Researcher: The target is a bacterial ribonuclease HI family protein, possibly a single domain of it: MTQALKIFCDGGARGNPGPAAIGFVIYNQQGELIHRQGIAIGKATNNVAEYQGVIHSLKWLKQNYLNKYKPTMINFNLDSKLVVNQLSGLFKIKKPHLQKLVLLIKQLERELVVPVTYCYIPREKNYLADQLLNQALDQLMS

The starting nanobody, numbered sequentially along its chain, is: QVQLVETGGGLVQPGGSLRLSCTASGFTISRSDMTWYRQAPGKQRELVAVIEPDGFSFNYTDSVRGRFTISRDNTKNMVYLQMNSLKPEDTAVYYCNVYPFDSWGQGTQVTVSS

This is the structural model for those sequences.
């Protein structure tokens, strides 16, 4: 069986830098929920957290999904045009620490052996990923 | 063919209550996140509430938190929105949907006015 996966992910920090988290949710082509998770990632900037959201999503898929199933493609939906354009190869990355994160993402993409695409979505359509990251931050602070 | 039909809208005074229903056909909702959106005149459609497949995990946009309750009945393939303490700013066409699909039915009109 072949089918596309839709991933919604986001990352954010309380402070820039500050306590940071990521959230991601994965659906199959039929709109059925595969997985959702919020993860605190320590101190980071908002930009770093956004890239970390993609990294955590790819690692989860490699470890937990792709050993059993082979989707036709993986479509990331992100609410940062900058991150989408950088991961799609349209914008150059000047900051070395962000370059390292993009290189890791590209290595993970190659290891998956499944096409990966990145699409921009408005922030209001990424509500669930945002909620997951904030729940992770709330749990950290309690 | 997935179809979602919203019912239960109407005219209500401020402070009143309405219960919206969403009937799904051509698709079994039991494993999907189900949503309510609304669109007020001249505004963009906005998310109101989300309910996860298990029926126990849900969330609301801030403006309706504490006043609206989303629920689901997977055996009837239905989703509900109980709206209490209605305000004029809740006036909108309400739509249900399967998150994250971008396919919309006709919706149901809710009008809150004296």

Modeller: All structures and binding effects here come from computation, not measurement.

Researcher: The first step is F58I, in CDR2, where the binder's Phe58 has no lasting target contact. Would the modelled binder hold on more firmly?

Modeller: No, less firmly in the prediction. The variant finds no reliable pose, which the contacts don't explain. The starting design remains the incumbent, our best so far.

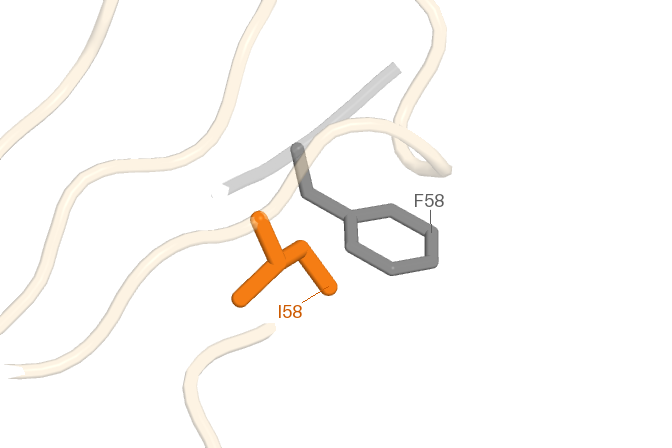
Close-up of F58I, with the old side chain gray and the new one orange; target residues, blue in these views, are too distant to appear. In every panel, a dashed line is a polar contact in that particular model; the text counts only contacts that most of the models share.

Researcher: Next is N59L+Y99F. The binder's Asn59 hydrogen-bonds to target Gln131. Its Tyr99, in CDR3, rests against target Tyr27 and Leu128 and hydrogen-bonds to the Lys125 backbone. Is predicted binding enhanced?

Modeller: No, diminished, and the pose becomes uncertain. Both mutations remove hydrogen-bonding groups, so either could be responsible. Neither is kept.

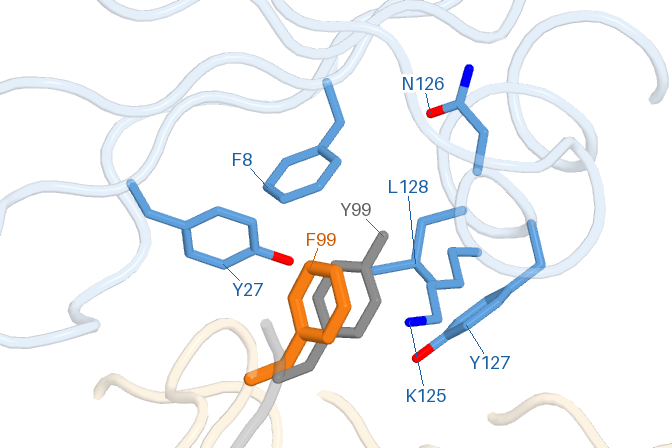
Y99F among target Phe8, Tyr27, Lys125 and Leu128.

Researcher: In S32R+P100S, the binder's Ser32, in CDR1, starts with a hydrogen bond to the target's Gly31 backbone, while its Pro100 lies against target Phe8 and Tyr27. Up, down or flat?

Modeller: Predicted binding is up, making this the incumbent. Arg32 lies along the target's Gln30–Glu32 loop, bonding to the Gln30 backbone and forming a salt bridge with Glu32. Ser100 keeps both aromatic contacts and adds a backbone hydrogen bond to target Lys6. The binder's Asp102 switches from target Lys125 to Lys6, and its Tyr99 gains bonds to the target's Tyr127 and Leu128 backbone. Replacing rigid proline may let CDR3 settle, but the two effects can't be separated.

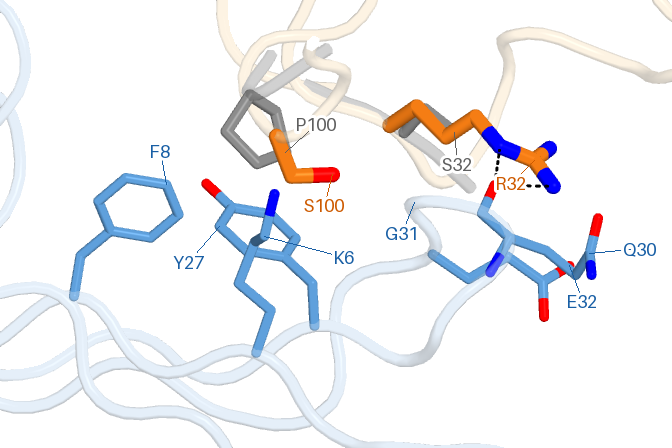
S32R+P100S with target Lys6, Phe8, Tyr27 and Gln30–Glu32.

Researcher: Take V98A+Y99E. The binder's Val98 only grazes target Gly31; its Tyr99 now sits against target Phe8, Tyr27 and Leu128, bonded to the helix backbone. Would the grip be firmer?

Modeller: No, it is predicted to be far weaker, with no convincing pose, so both are dropped. Burying a carboxylate among hydrophobic side chains is probably costly, though Ala98 may contribute.

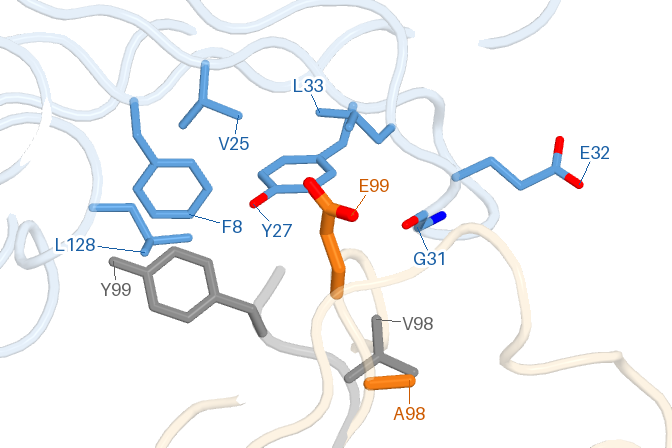
V98A+Y99E laid onto the earlier design's pose, near target Phe8, Tyr27, Gly31 and Leu128.

Researcher: Y99K changes that same tyrosine alone, with the same contacts at stake. Is computed binding enhanced?

Modeller: No, greatly diminished, and it is discarded. The model can't place the complex reliably. A flexible, charged lysine presumably can't replace a ring that fills this pocket while its hydroxyl bonds to backbone.

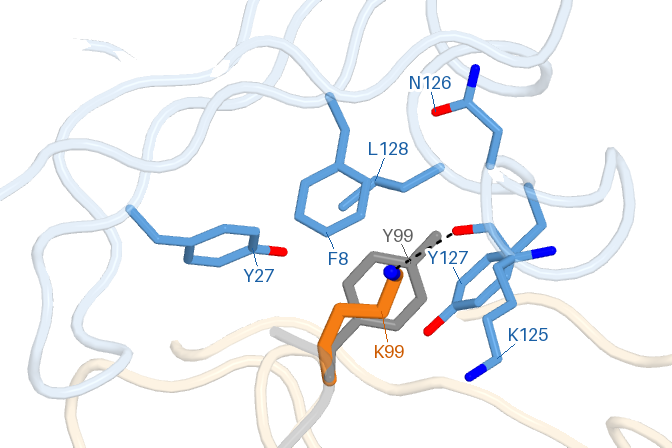
Y99K beside target Phe8, Tyr27, Lys125 and Leu128.

Researcher: R32H+Y99I changes that tyrosine along with the binder's Arg32, which lines the target loop and pairs with Glu32. Which way does the prediction go?

Modeller: Down, so the incumbent stays. His32 keeps the bond to the target's Gln30 backbone but lacks the salt bridge. Ile99 still touches target Tyr27 and Leu128, but loses Phe8 and the backbone bonds. Hydrophobic bulk alone may be insufficient there, although this pair doesn't isolate it.

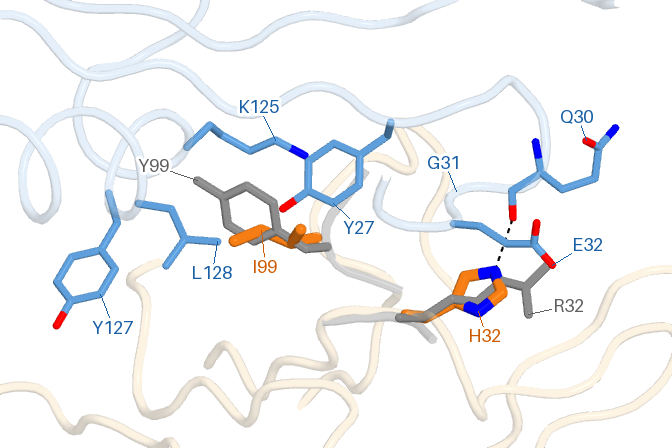
R32H+Y99I with target Tyr27, Gln30–Glu32 and Leu128.

Researcher: With N59A+F101T, the binder gives up Asn59, hydrogen-bonded to target Tyr127 and Gln131, and Phe101, which leans on target Gln30. Would it hold more firmly?

Modeller: No, far less firmly by the computation, and no dependable pose emerges. Shrinking side chains on two sides of the interface may remove too much support. Both are set aside.

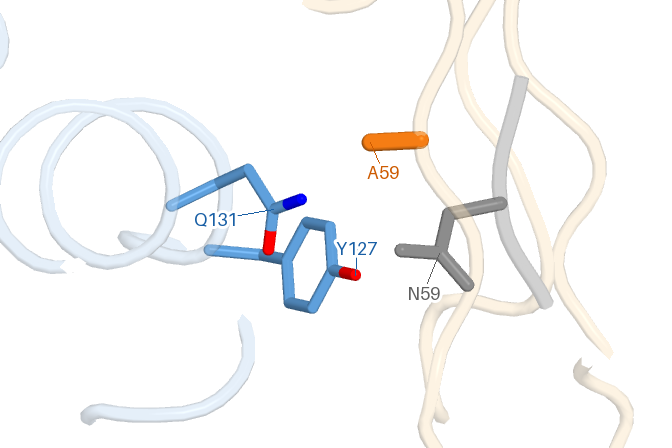
N59A near target Tyr127 and Gln131.

Researcher: N59R+S100E replaces that asparagine and the binder's Ser100, which bonds to target Lys6 and touches Phe8 and Tyr27. Is modelled binding enhanced?

Modeller: No, sharply diminished, so neither stays. The pose is unresolved. Glutamate may be too large and charged beside those rings, but Arg59 could also be at fault.

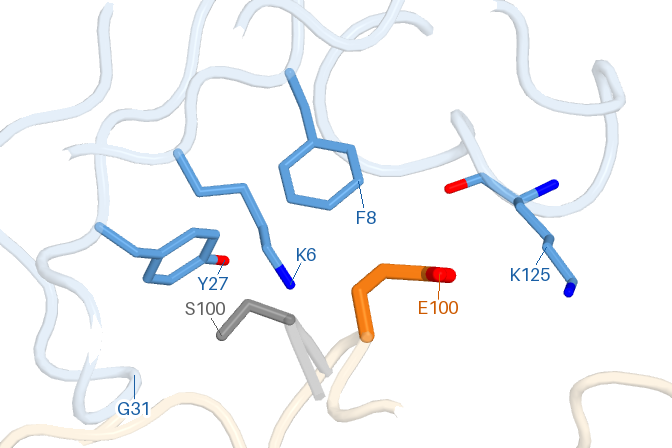
S100E near target Lys6, Phe8 and Tyr27.

Researcher: R32N alone replaces the binder arginine that lies along target Gln30–Glu32 and makes the salt bridge. Up, down or flat?

Modeller: Flat in the prediction, and the incumbent keeps Arg32. Asn32 hydrogen-bonds to the backbone of target Gln30 and Gly31. This suggests that the salt bridge is dispensable when a polar side chain engages the loop backbone.

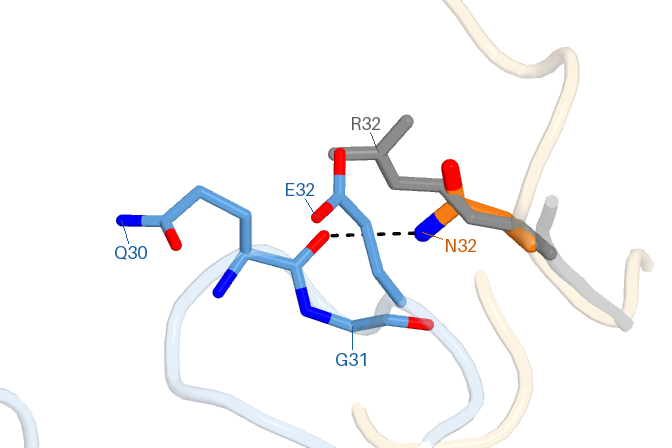
R32N against target Gln30, Gly31 and Glu32.

Researcher: S57R+F58I changes two CDR2 residues, neither in regular contact with the target. Would the hold be firmer?

Modeller: Yes, it is predicted to be firmer, and both join the incumbent. Arg57 hydrogen-bonds to target Gln135, despite coming near the like charge of target Arg36. Ile58 still has no stable partner. The new bond is a plausible cause, since F58I alone fared worse, but that was in a different background.

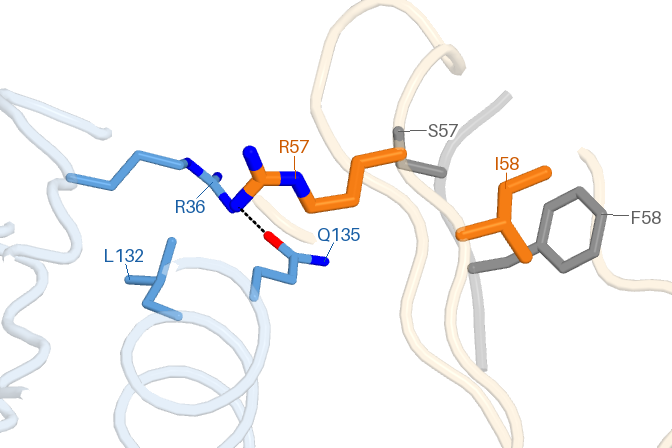
S57R+F58I with target Arg36, Leu132 and Gln135.

Researcher: P53V replaces the CDR2 proline that rests on target Leu33. Is predicted binding enhanced?

Modeller: Yes, enhanced, and it carries forward. Val53 keeps the hydrophobic contact with Leu33. Nearby, the binder's Glu52 reaches target Leu128 and its Asn59 bonds to target Tyr127. Valine may allow the loop to seat better than proline does.

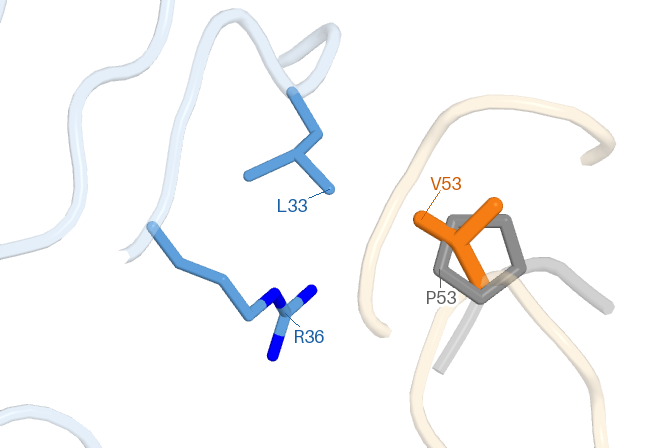
P53V beside target Leu33 and Arg36.

Researcher: R32Y+F101L changes two binder residues on the target's loop: Arg32, bonded to Gln30 and Glu32, and Phe101, against Gln30. Where does computed binding go?

Modeller: Far down, so both are dropped. Tyr32 keeps the backbone bond without the salt bridge, and Leu101 touches target Gly31 instead. The binder's Tyr99 and Ser100 lose target Phe8, and its Asp33 stops pressing against target Tyr27. Since Asn32 manages without the salt bridge, disturbed central packing seems the likelier cause.

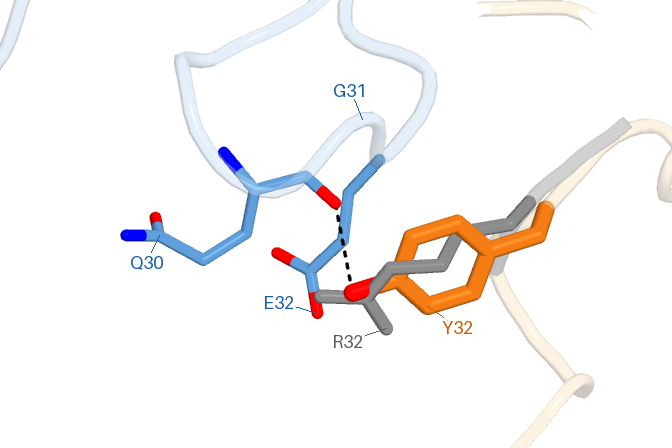
R32Y against target Gln30, Gly31 and Glu32.

Researcher: In V50A+S100R, the binder's Val50 starts against target Leu128, and its Ser100 against target Lys6, Phe8 and Tyr27. Would it grip more firmly?

Modeller: No, much less firmly in the model, with no trustworthy pose, and the incumbent stands. Alanine could leave a gap, while arginine could crowd the rings and repel the target's lysines.

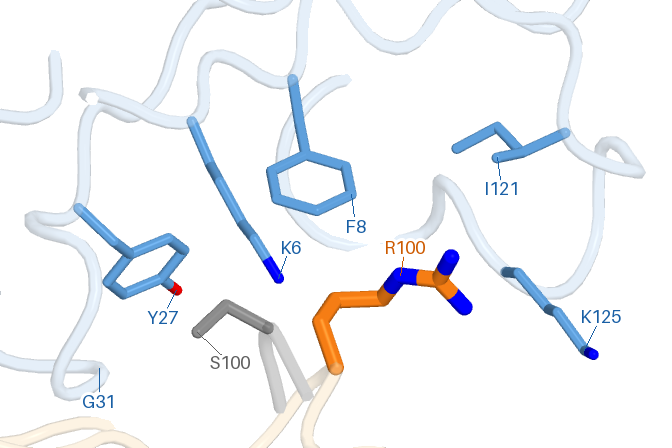
S100R among target Lys6, Phe8, Tyr27 and Lys125.

Researcher: Consider E52T+N59T. The binder's Glu52 forms a salt bridge with target Arg36 and touches Leu128; its Asn59 bonds to target Tyr127 and Gln131. Is predicted binding enhanced?

Modeller: Yes, enhanced, giving a new incumbent. Thr52 only brushes Arg36 and Leu128, and Thr59 has no persistent contact. However, the binder's Ile58 now meets target Tyr127, its Tyr60 meets target Glu124 and Tyr127, and its Arg57 no longer sits near Arg36. Closer packing on the helix may outweigh the lost polar bonds. Losing Asn59's bonds therefore needn't explain the earlier setbacks.

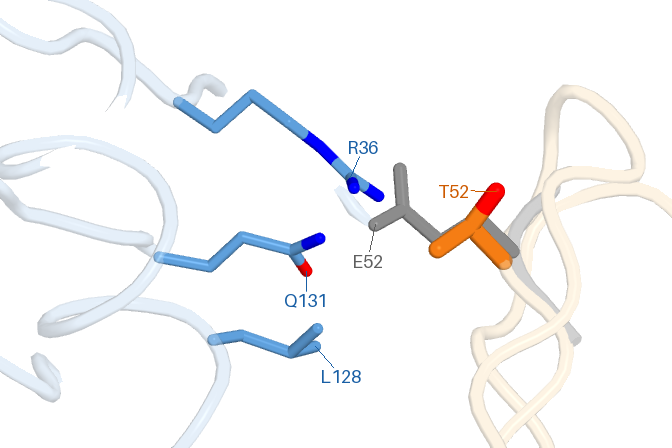
E52T near target Arg36, Leu128 and Gln131.

Researcher: D33S+F101S replaces the binder's Phe101, on target Gln30, and its Asp33, which hydrogen-bonds to target Tyr27, touches Leu128 and pairs with Arg36. Up, down or flat?

Modeller: Steeply down in the prediction, without a credible pose, so neither is retained. With Glu52 gone, Asp33 supplies the remaining salt bridge to Arg36. Its loss may matter, but so may losing the ring.

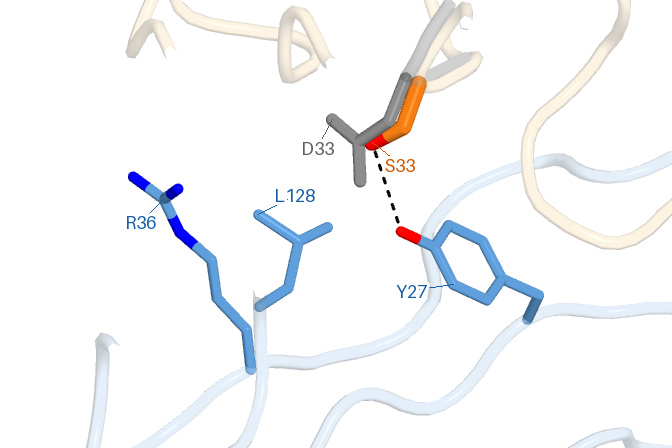
D33S with target Tyr27, Arg36 and Leu128.

Researcher: V50T+F101G changes the binder's Val50, against target Leu128, and Phe101, against target Gln30. Would the hold be firmer?

Modeller: No, it is computed to be far weaker, and both are rejected. Thr50 still touches Leu128, but Gly101 has no lasting contact. The binder's Ile58 and Tyr60 lose their helix contacts, and its Arg57 again approaches target Arg36. Either the added hydroxyl or the missing ring could shift the pose.

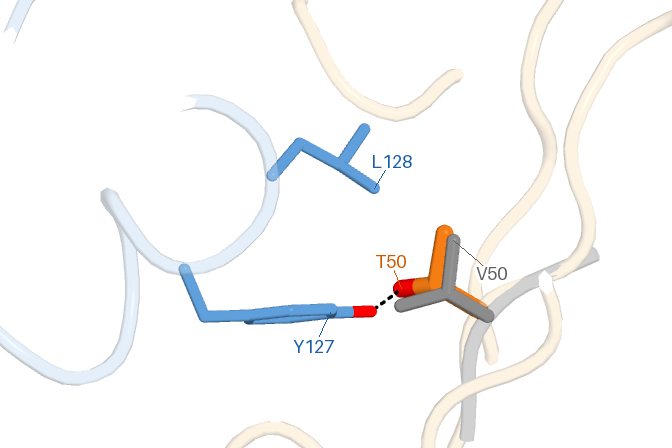
V50T beside target Tyr127 and Leu128.

Researcher: Which design is best overall?

Modeller: The one carrying S32R+E52T+P53V+S57R+F58I+N59T+P100S. It has a confidently modelled interface and is predicted to bind far better than the start: QVQLVETGGGLVQPGGSLRLSCTASGFTISRRDMTWYRQAPGKQRELVAVITVDGFRITYTDSVRGRFTISRDNTKNMVYLQMNSLKPEDTAVYYCNVYSFDSWGQGTQVTVSS

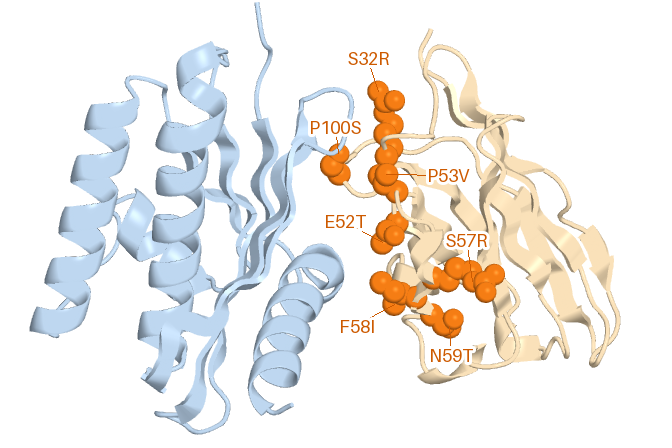
The final complex, with the target pale blue, the binder pale orange and the side chains changed from the start as orange spheres.

Researcher: What does this target want from a binder?

Modeller: The predictions favor tyrosine at binder position 99, nestled among target Phe8, Tyr27 and Leu128 and bonded to the helix backbone. Beside it, they favor a small Ser100, with Asp102 facing target Lys6. Binder Asp33 serves target Tyr27 and Arg36, while arginine or asparagine at 32 engages the loop backbone. Binder Val50 and Val53 cover target Leu128 and Leu33, and Ile58 and Tyr60 pack against target Tyr127, apparently making the polar bonds at 52 and 59 expendable.

The predictions argue against charge at binder position 99. They also discourage large charged residues at 100 and replacing Asp33, Val50 or Phe101, though that evidence comes only from paired mutations.